Designing a Minibinder for a Streptococcal GH25 Lysozyme

This site on a GH25 family lysozyme from Streptococcus poses a mixed chemical problem. Aromatic and aliphatic side chains lie among acids, bases and backbone polar groups, so a binder must cover oily surface while accommodating groups that are content in water. The binder here is a helical miniprotein of 89 residues. All structures and binding effects below are computed estimates, untested by experiment.

Target sequence: AKVFYNPASPYSPSYYWLDVEDKTMSNMNEGVENFRAKLASLGAKNIGIYVGVYFMEEHSIDTGKFTSVWIPSYGSDSGFLESSPKTDLDYDIHQYTSKGKIAGFDHDLDINVISPLKNKEETFRKLFLKP

Starting binder: SRKELEKQLEKKKEKFRDAAEKFMDGGEDDDEDYEEIKDAANEIFLLYLEIFKQENVSSKNFKQRIGMFQDAIDFFEERREEVKKEKNQ

Each design is made from the best design so far and compared with it.

Problem: Is the M68D variant, altered in helix 3, predicted to be a stronger binder or a weaker one?

Solution: A weaker one. Methionine packs against target W70, while the aspartate design yields no reliable binding pose. A short, charged side chain is probably a poor substitute against an aromatic ring. M68 stays.

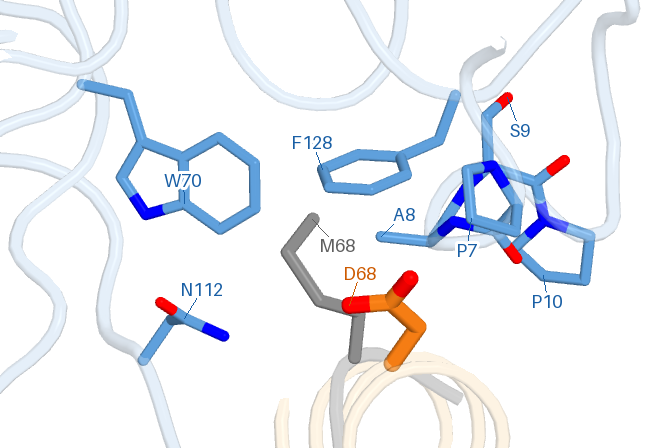
M68D laid onto the earlier pose near target W70 and F128, with the old side chain gray, the new one orange and target residues blue. Throughout, dashed lines are the polar contacts of just the one model drawn; the text counts only contacts that most of the models share.

Problem: If you try K13Q in helix 1, what outcome would you anticipate?

Solution: A predicted improvement. Lysine rests on target P10, whereas glutamine makes no lasting contact. Removing a charge beside a nonpolar ring may help, but the contacts do not explain the gain. K13Q is carried forward.

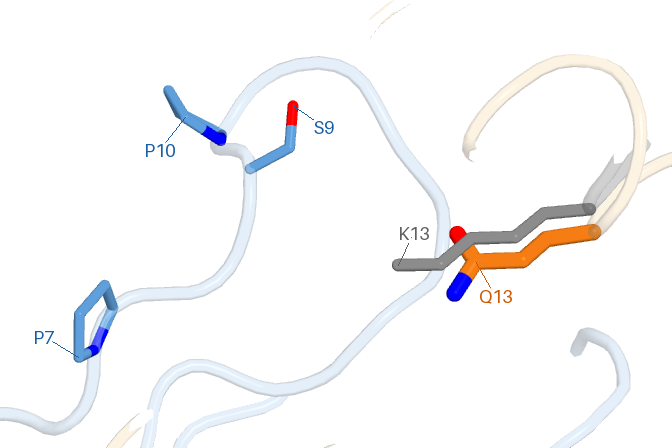
K13Q with target P7, S9 and P10.

Problem: What is your verdict on F76Y in helix 3: a help, a hindrance or neither?

Solution: A large hindrance to predicted binding. Phenylalanine packs against target F124, and with tyrosine no dependable pose emerges. The added hydroxyl may lack room or a hydrogen-bonding partner. F76 stays.

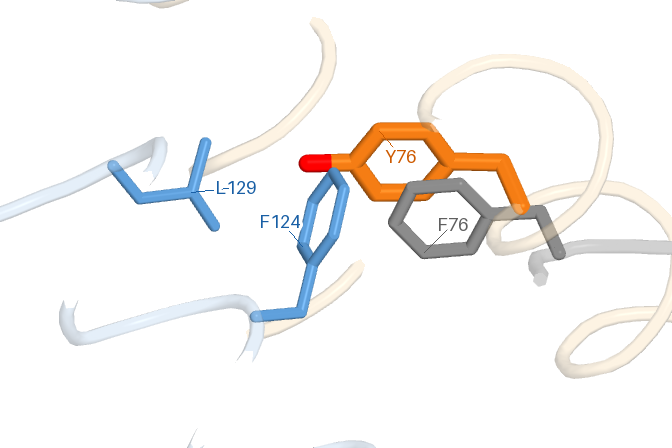
F76Y with target F124 and L129.

Problem: Does I66W in helix 3 make a stronger or a weaker binder?

Solution: A much weaker one, by prediction. Isoleucine fits against target F105 and L109, but the tryptophan design cannot be placed with confidence. Both residues are hydrophobic, so size and shape are the likely trouble. I66 stays.

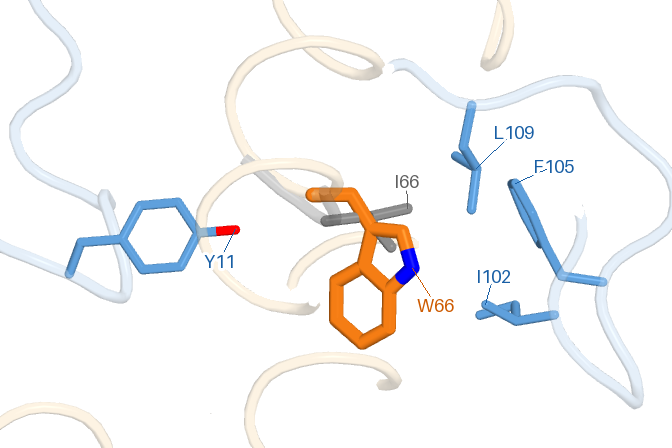
I66W with target Y11, I102, F105 and L109.

Problem: What would you expect from M24I in helix 1 together with M68R in helix 3?

Solution: A steep predicted decline, and both are dropped. M24 lies against target E121, F124 and R125, and M68 against target W70 and F128; the variant has no reliable pose. Arginine, like aspartate earlier, may be unwelcome among these rings, but the branched isoleucine could also contribute.

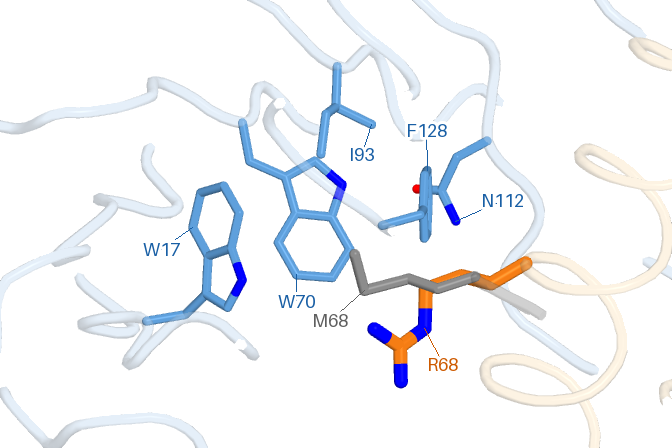
M68R laid onto the earlier pose, with target W17, W70, I93 and F128.

Problem: Is F76W in helix 3 a help, a hindrance or neither?

Solution: A large predicted hindrance. The phenylalanine contact with target F124 again gives way to an uncertain pose. Since both tyrosine and tryptophan fare badly, this spot seems to suit a ring without extra bulk or polar groups. F76 stays.

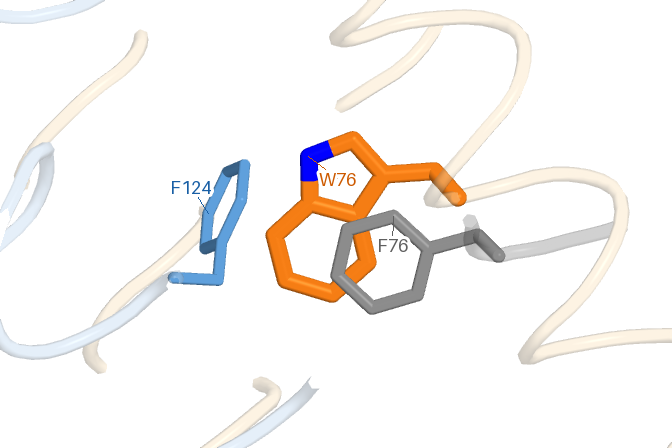
F76W with target F124.

Problem: Which describes the R17E variant in helix 1, a stronger binder or a weaker one?

Solution: A weaker one, as modelled. Arginine packs against target P13 and L129, while glutamate only grazes the area. The shorter side chain probably covers this nonpolar surface less well, despite a new salt bridge elsewhere between binder R79 and target E121. R17 stays.

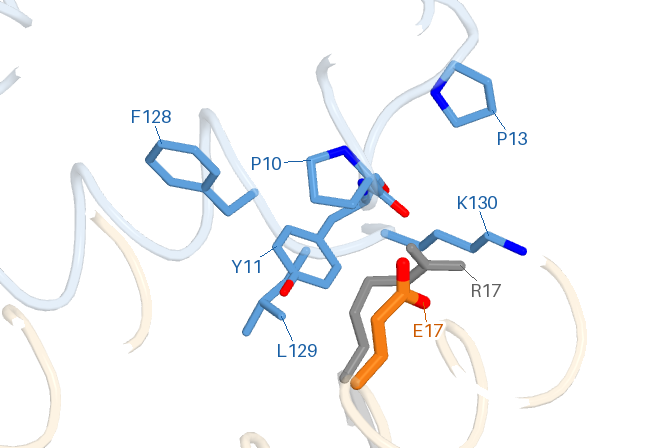
R17E with target P10, Y11, P13, L129 and K130.

Problem: If you try E28H in the loop after helix 1, what do you anticipate?

Solution: Essentially no change in predicted binding. Glutamate sits near the like charge of target E121, and histidine instead packs against that residue and hydrogen bonds to it. The apparent repair brings no gain, perhaps because water already screens the repulsion. E28 stays.

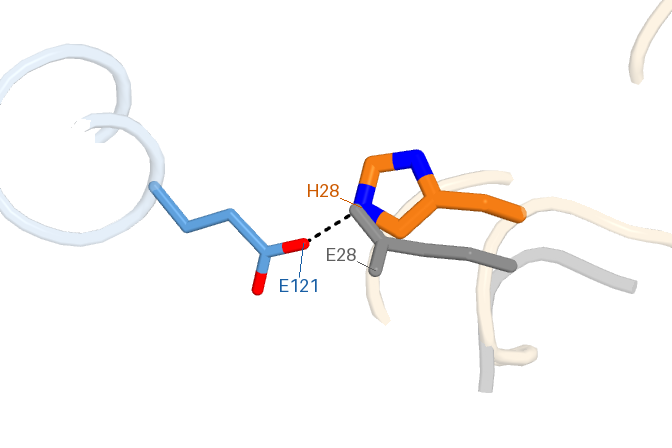
E28H with target E121.

Problem: What is your verdict on K60R in helix 3?

Solution: A predicted help, and it is kept. Both side chains form salt bridges with target D19 and E21, though arginine gives up lysine's packing on target Y50. Its broad guanidinium group may span the two acids better. Helix 1 could contribute too: binder Q13 and R17 gain hydrogen bonds to the backbone of target P10 and Y11, respectively.

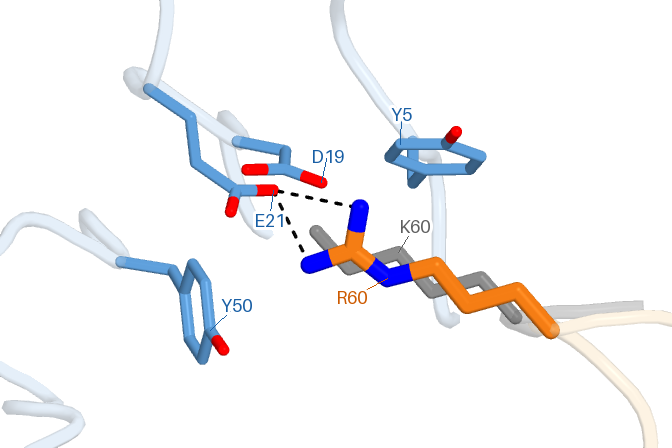
K60R with target D19, E21 and Y50.

Problem: Do R60Y and E78D, both in helix 3, give a stronger or a weaker binder?

Solution: A weaker one is predicted, and neither is kept. Tyrosine packs on target F4 and D19 and hydrogen bonds to the latter, but cannot replace arginine's salt bridges to target D19 and E21. The shorter D78 loses glutamate's bridge to target K120. Either loss of charge pairing could be responsible.

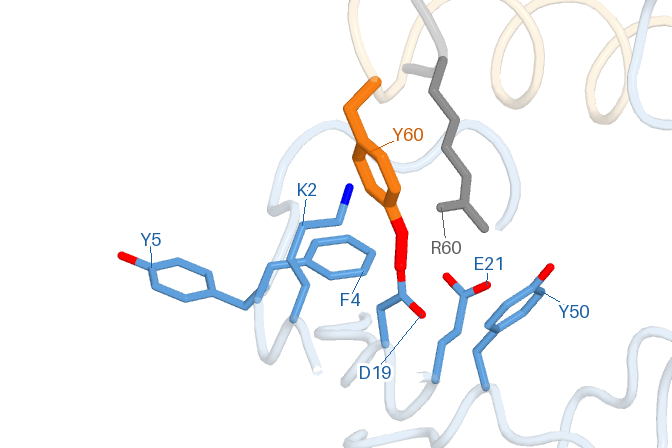
R60Y with target F4, D19, E21 and Y50.

Problem: What would you anticipate from E21Y with D25S in helix 1?

Solution: A large predicted decline. Binder E21 only brushes target R125 and L129, while D25 forms a salt bridge with that arginine. The variant has no trustworthy pose. Losing the bridge is a plausible cause, although the bulky tyrosine may share the blame. Both are discarded.

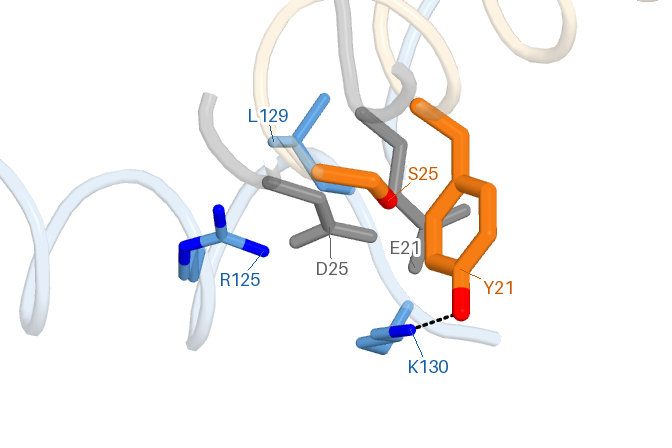
E21Y and D25S with target R125, L129 and K130.

Problem: Does Q64H in helix 3 help, hinder or do neither?

Solution: It hinders predicted binding. Glutamine lies against target D110, whereas histidine packs on target Y50 and W70. Binder Q13 also loses its hydrogen bond to the backbone of target P10. The new aromatic contacts apparently do not compensate, though the cause is unclear. Q64 stays.

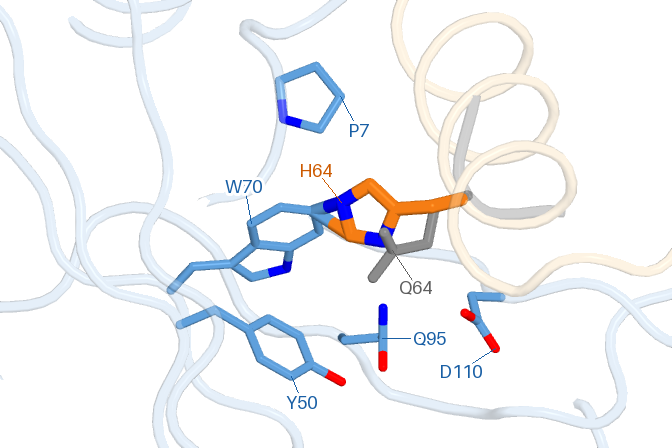
Q64H with target Y50, W70 and D110.

Problem: Is the design with D25W in helix 1 and K63F in helix 3 a stronger binder or a weaker one?

Solution: A far weaker one, by prediction. Beforehand, D25 pairs with target R125 and K63 packs on target L109; afterward, no convincing pose is found. Another poor result without D25 suggests that its salt bridge matters, but neither design isolates it, and two large rings could simply crowd the interface. Neither is kept.

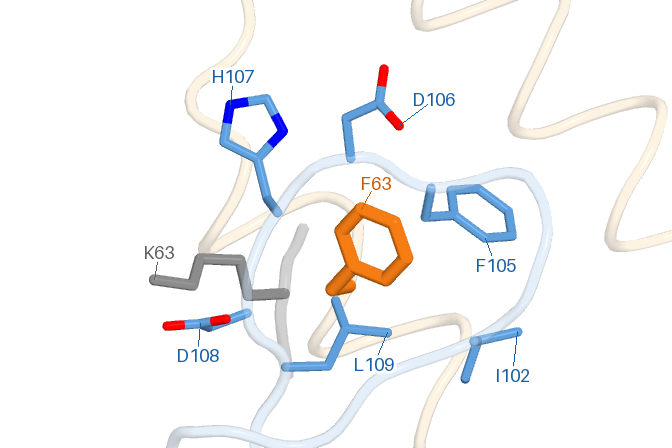
K63F laid onto the earlier pose, with target F105, H107 and L109.

Problem: If you combine I44V in helix 2 with K63R in helix 3, what do you expect?

Solution: A predicted improvement, and both are carried forward. Position 44 makes no steady target contact with either side chain. Arginine retains lysine's packing on target L109 and adds target H107, while binder Q13 and R17 lose their backbone hydrogen bonds to the target. Arginine's broader surface may help, but valine could act through the binder's own packing, so the credit cannot be assigned.

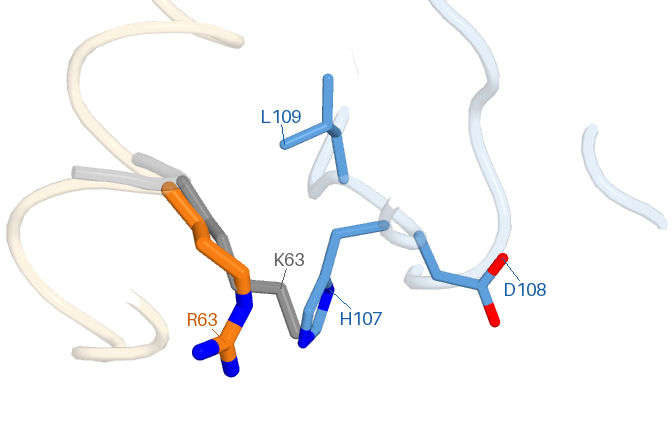
K63R with target H107, D108 and L109.

Problem: What is your verdict on E82M in helix 3?

Solution: Neither a help nor a hindrance to predicted binding. Glutamate scarcely reaches target K120, and methionine holds no contact. The position is probably too peripheral for its chemistry to matter much. E82 stays.

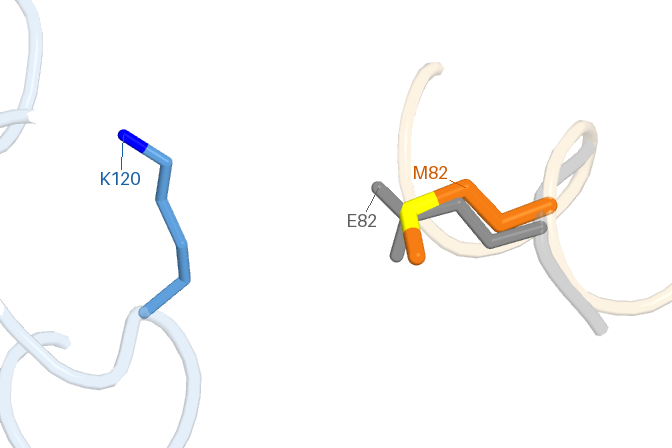
E82M with target K120.

Problem: Do F52Y in helix 2 and R63S in helix 3 make the binder stronger or weaker?

Solution: Weaker, as modelled, and both are dropped. Tyrosine retains the packing on target F105 and H107 and adds hydrogen bonds to target D106, including its backbone. Serine, however, hardly reaches target H107 and L109, which arginine covers. Lost packing may outweigh the new bonds, though the two substitutions are not tested separately.

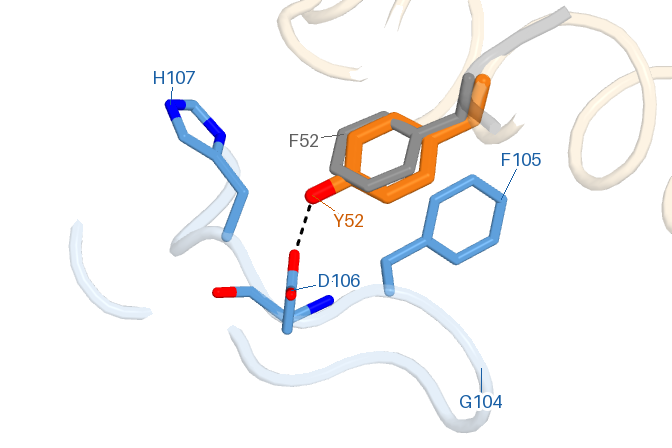
F52Y with target F105, D106 and H107.

Problem: If you try D71L in helix 3, what outcome would you anticipate?

Solution: A large predicted improvement, and it is kept. Aspartate hydrogen bonds to the side chain and backbone of target N112. Leucine gives up those bonds and packs against target N112, V113, I114 and F128. The backbone of binder G67 now bonds to target N112, and binder M68 gains packing on target I93 and F128. This largely nonpolar patch probably suits leucine better than a charge that must shed water.

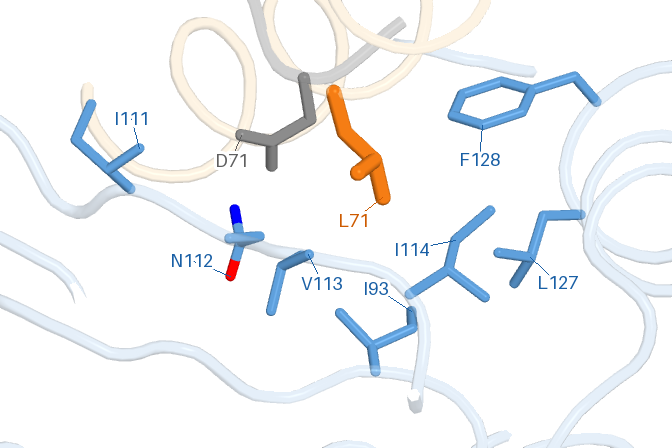
D71L with target N112, V113, I114 and F128.

Problem: Are R65A and A72V, together in helix 3, a help, a hindrance or neither?

Solution: A predicted hindrance. Arginine packs on target P7, which alanine only skims. At position 72, valine adds target Y11 to alanine's contacts with target F124 and F128. The pose shifts, and helix 2 loses packing on target I102, G104 and F105. Valine may wedge the binder aside, or the missing arginine may loosen it. Neither is kept.

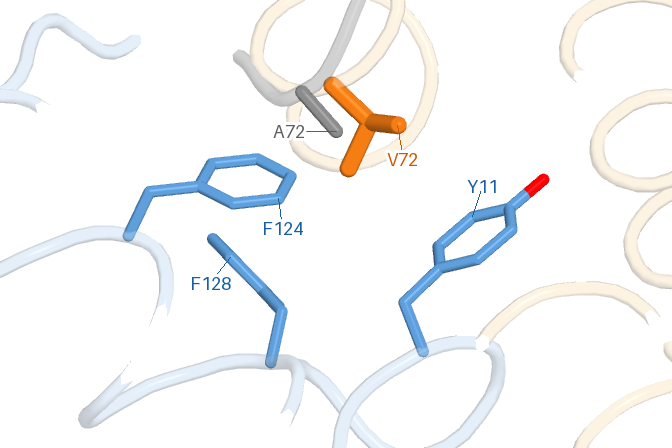
A72V with target Y11, F124 and F128.

The best design overall carries K13Q, I44V, K60R, K63R and D71L. It has a confidently modelled interface and is predicted to bind far better than the starting design.

Final binder: SRKELEKQLEKKQEKFRDAAEKFMDGGEDDDEDYEEIKDAANEVFLLYLEIFKQENVSSRNFRQRIGMFQLAIDFFEERREEVKKEKNQ

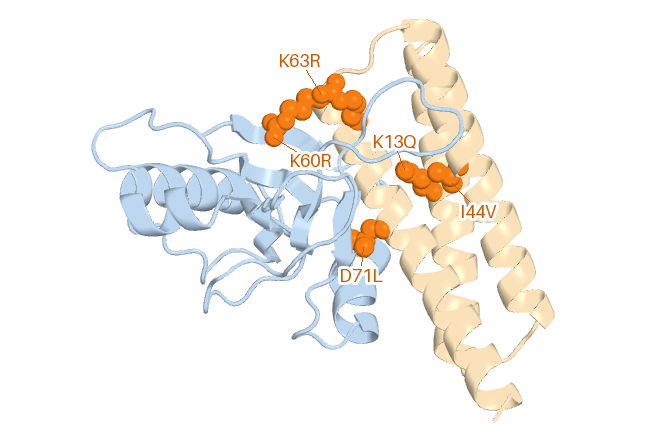
The final complex, with the target pale blue, the binder pale orange and side chains that differ from the start as orange spheres.

For this target, the predictions favor well-fitted nonpolar side chains along helix 3: isoleucine at 66 against target F105 and L109, methionine at 68 against target W70 and F128, leucine at 71 against target V113, I114 and F128, and phenylalanine at 76 against target F124. Binder M24, A72 and F75 also meet target F124, while F45, L49 and F52 of helix 2 cover target F105.

Around this core, the predictions favor arginine at 60 for target D19 and E21, arginine at 17 near target L129, and glutamine at 13 and 64. With less certainty, since these positions change only in pairs, they favor arginine at 63 and retaining the salt bridges from binder D25 to target R125 and binder E78 to target K120. They argue against charge at 68 or 71, tryptophan at 66, larger rings at 76, and assuming that an extra hydrogen bond must improve a design.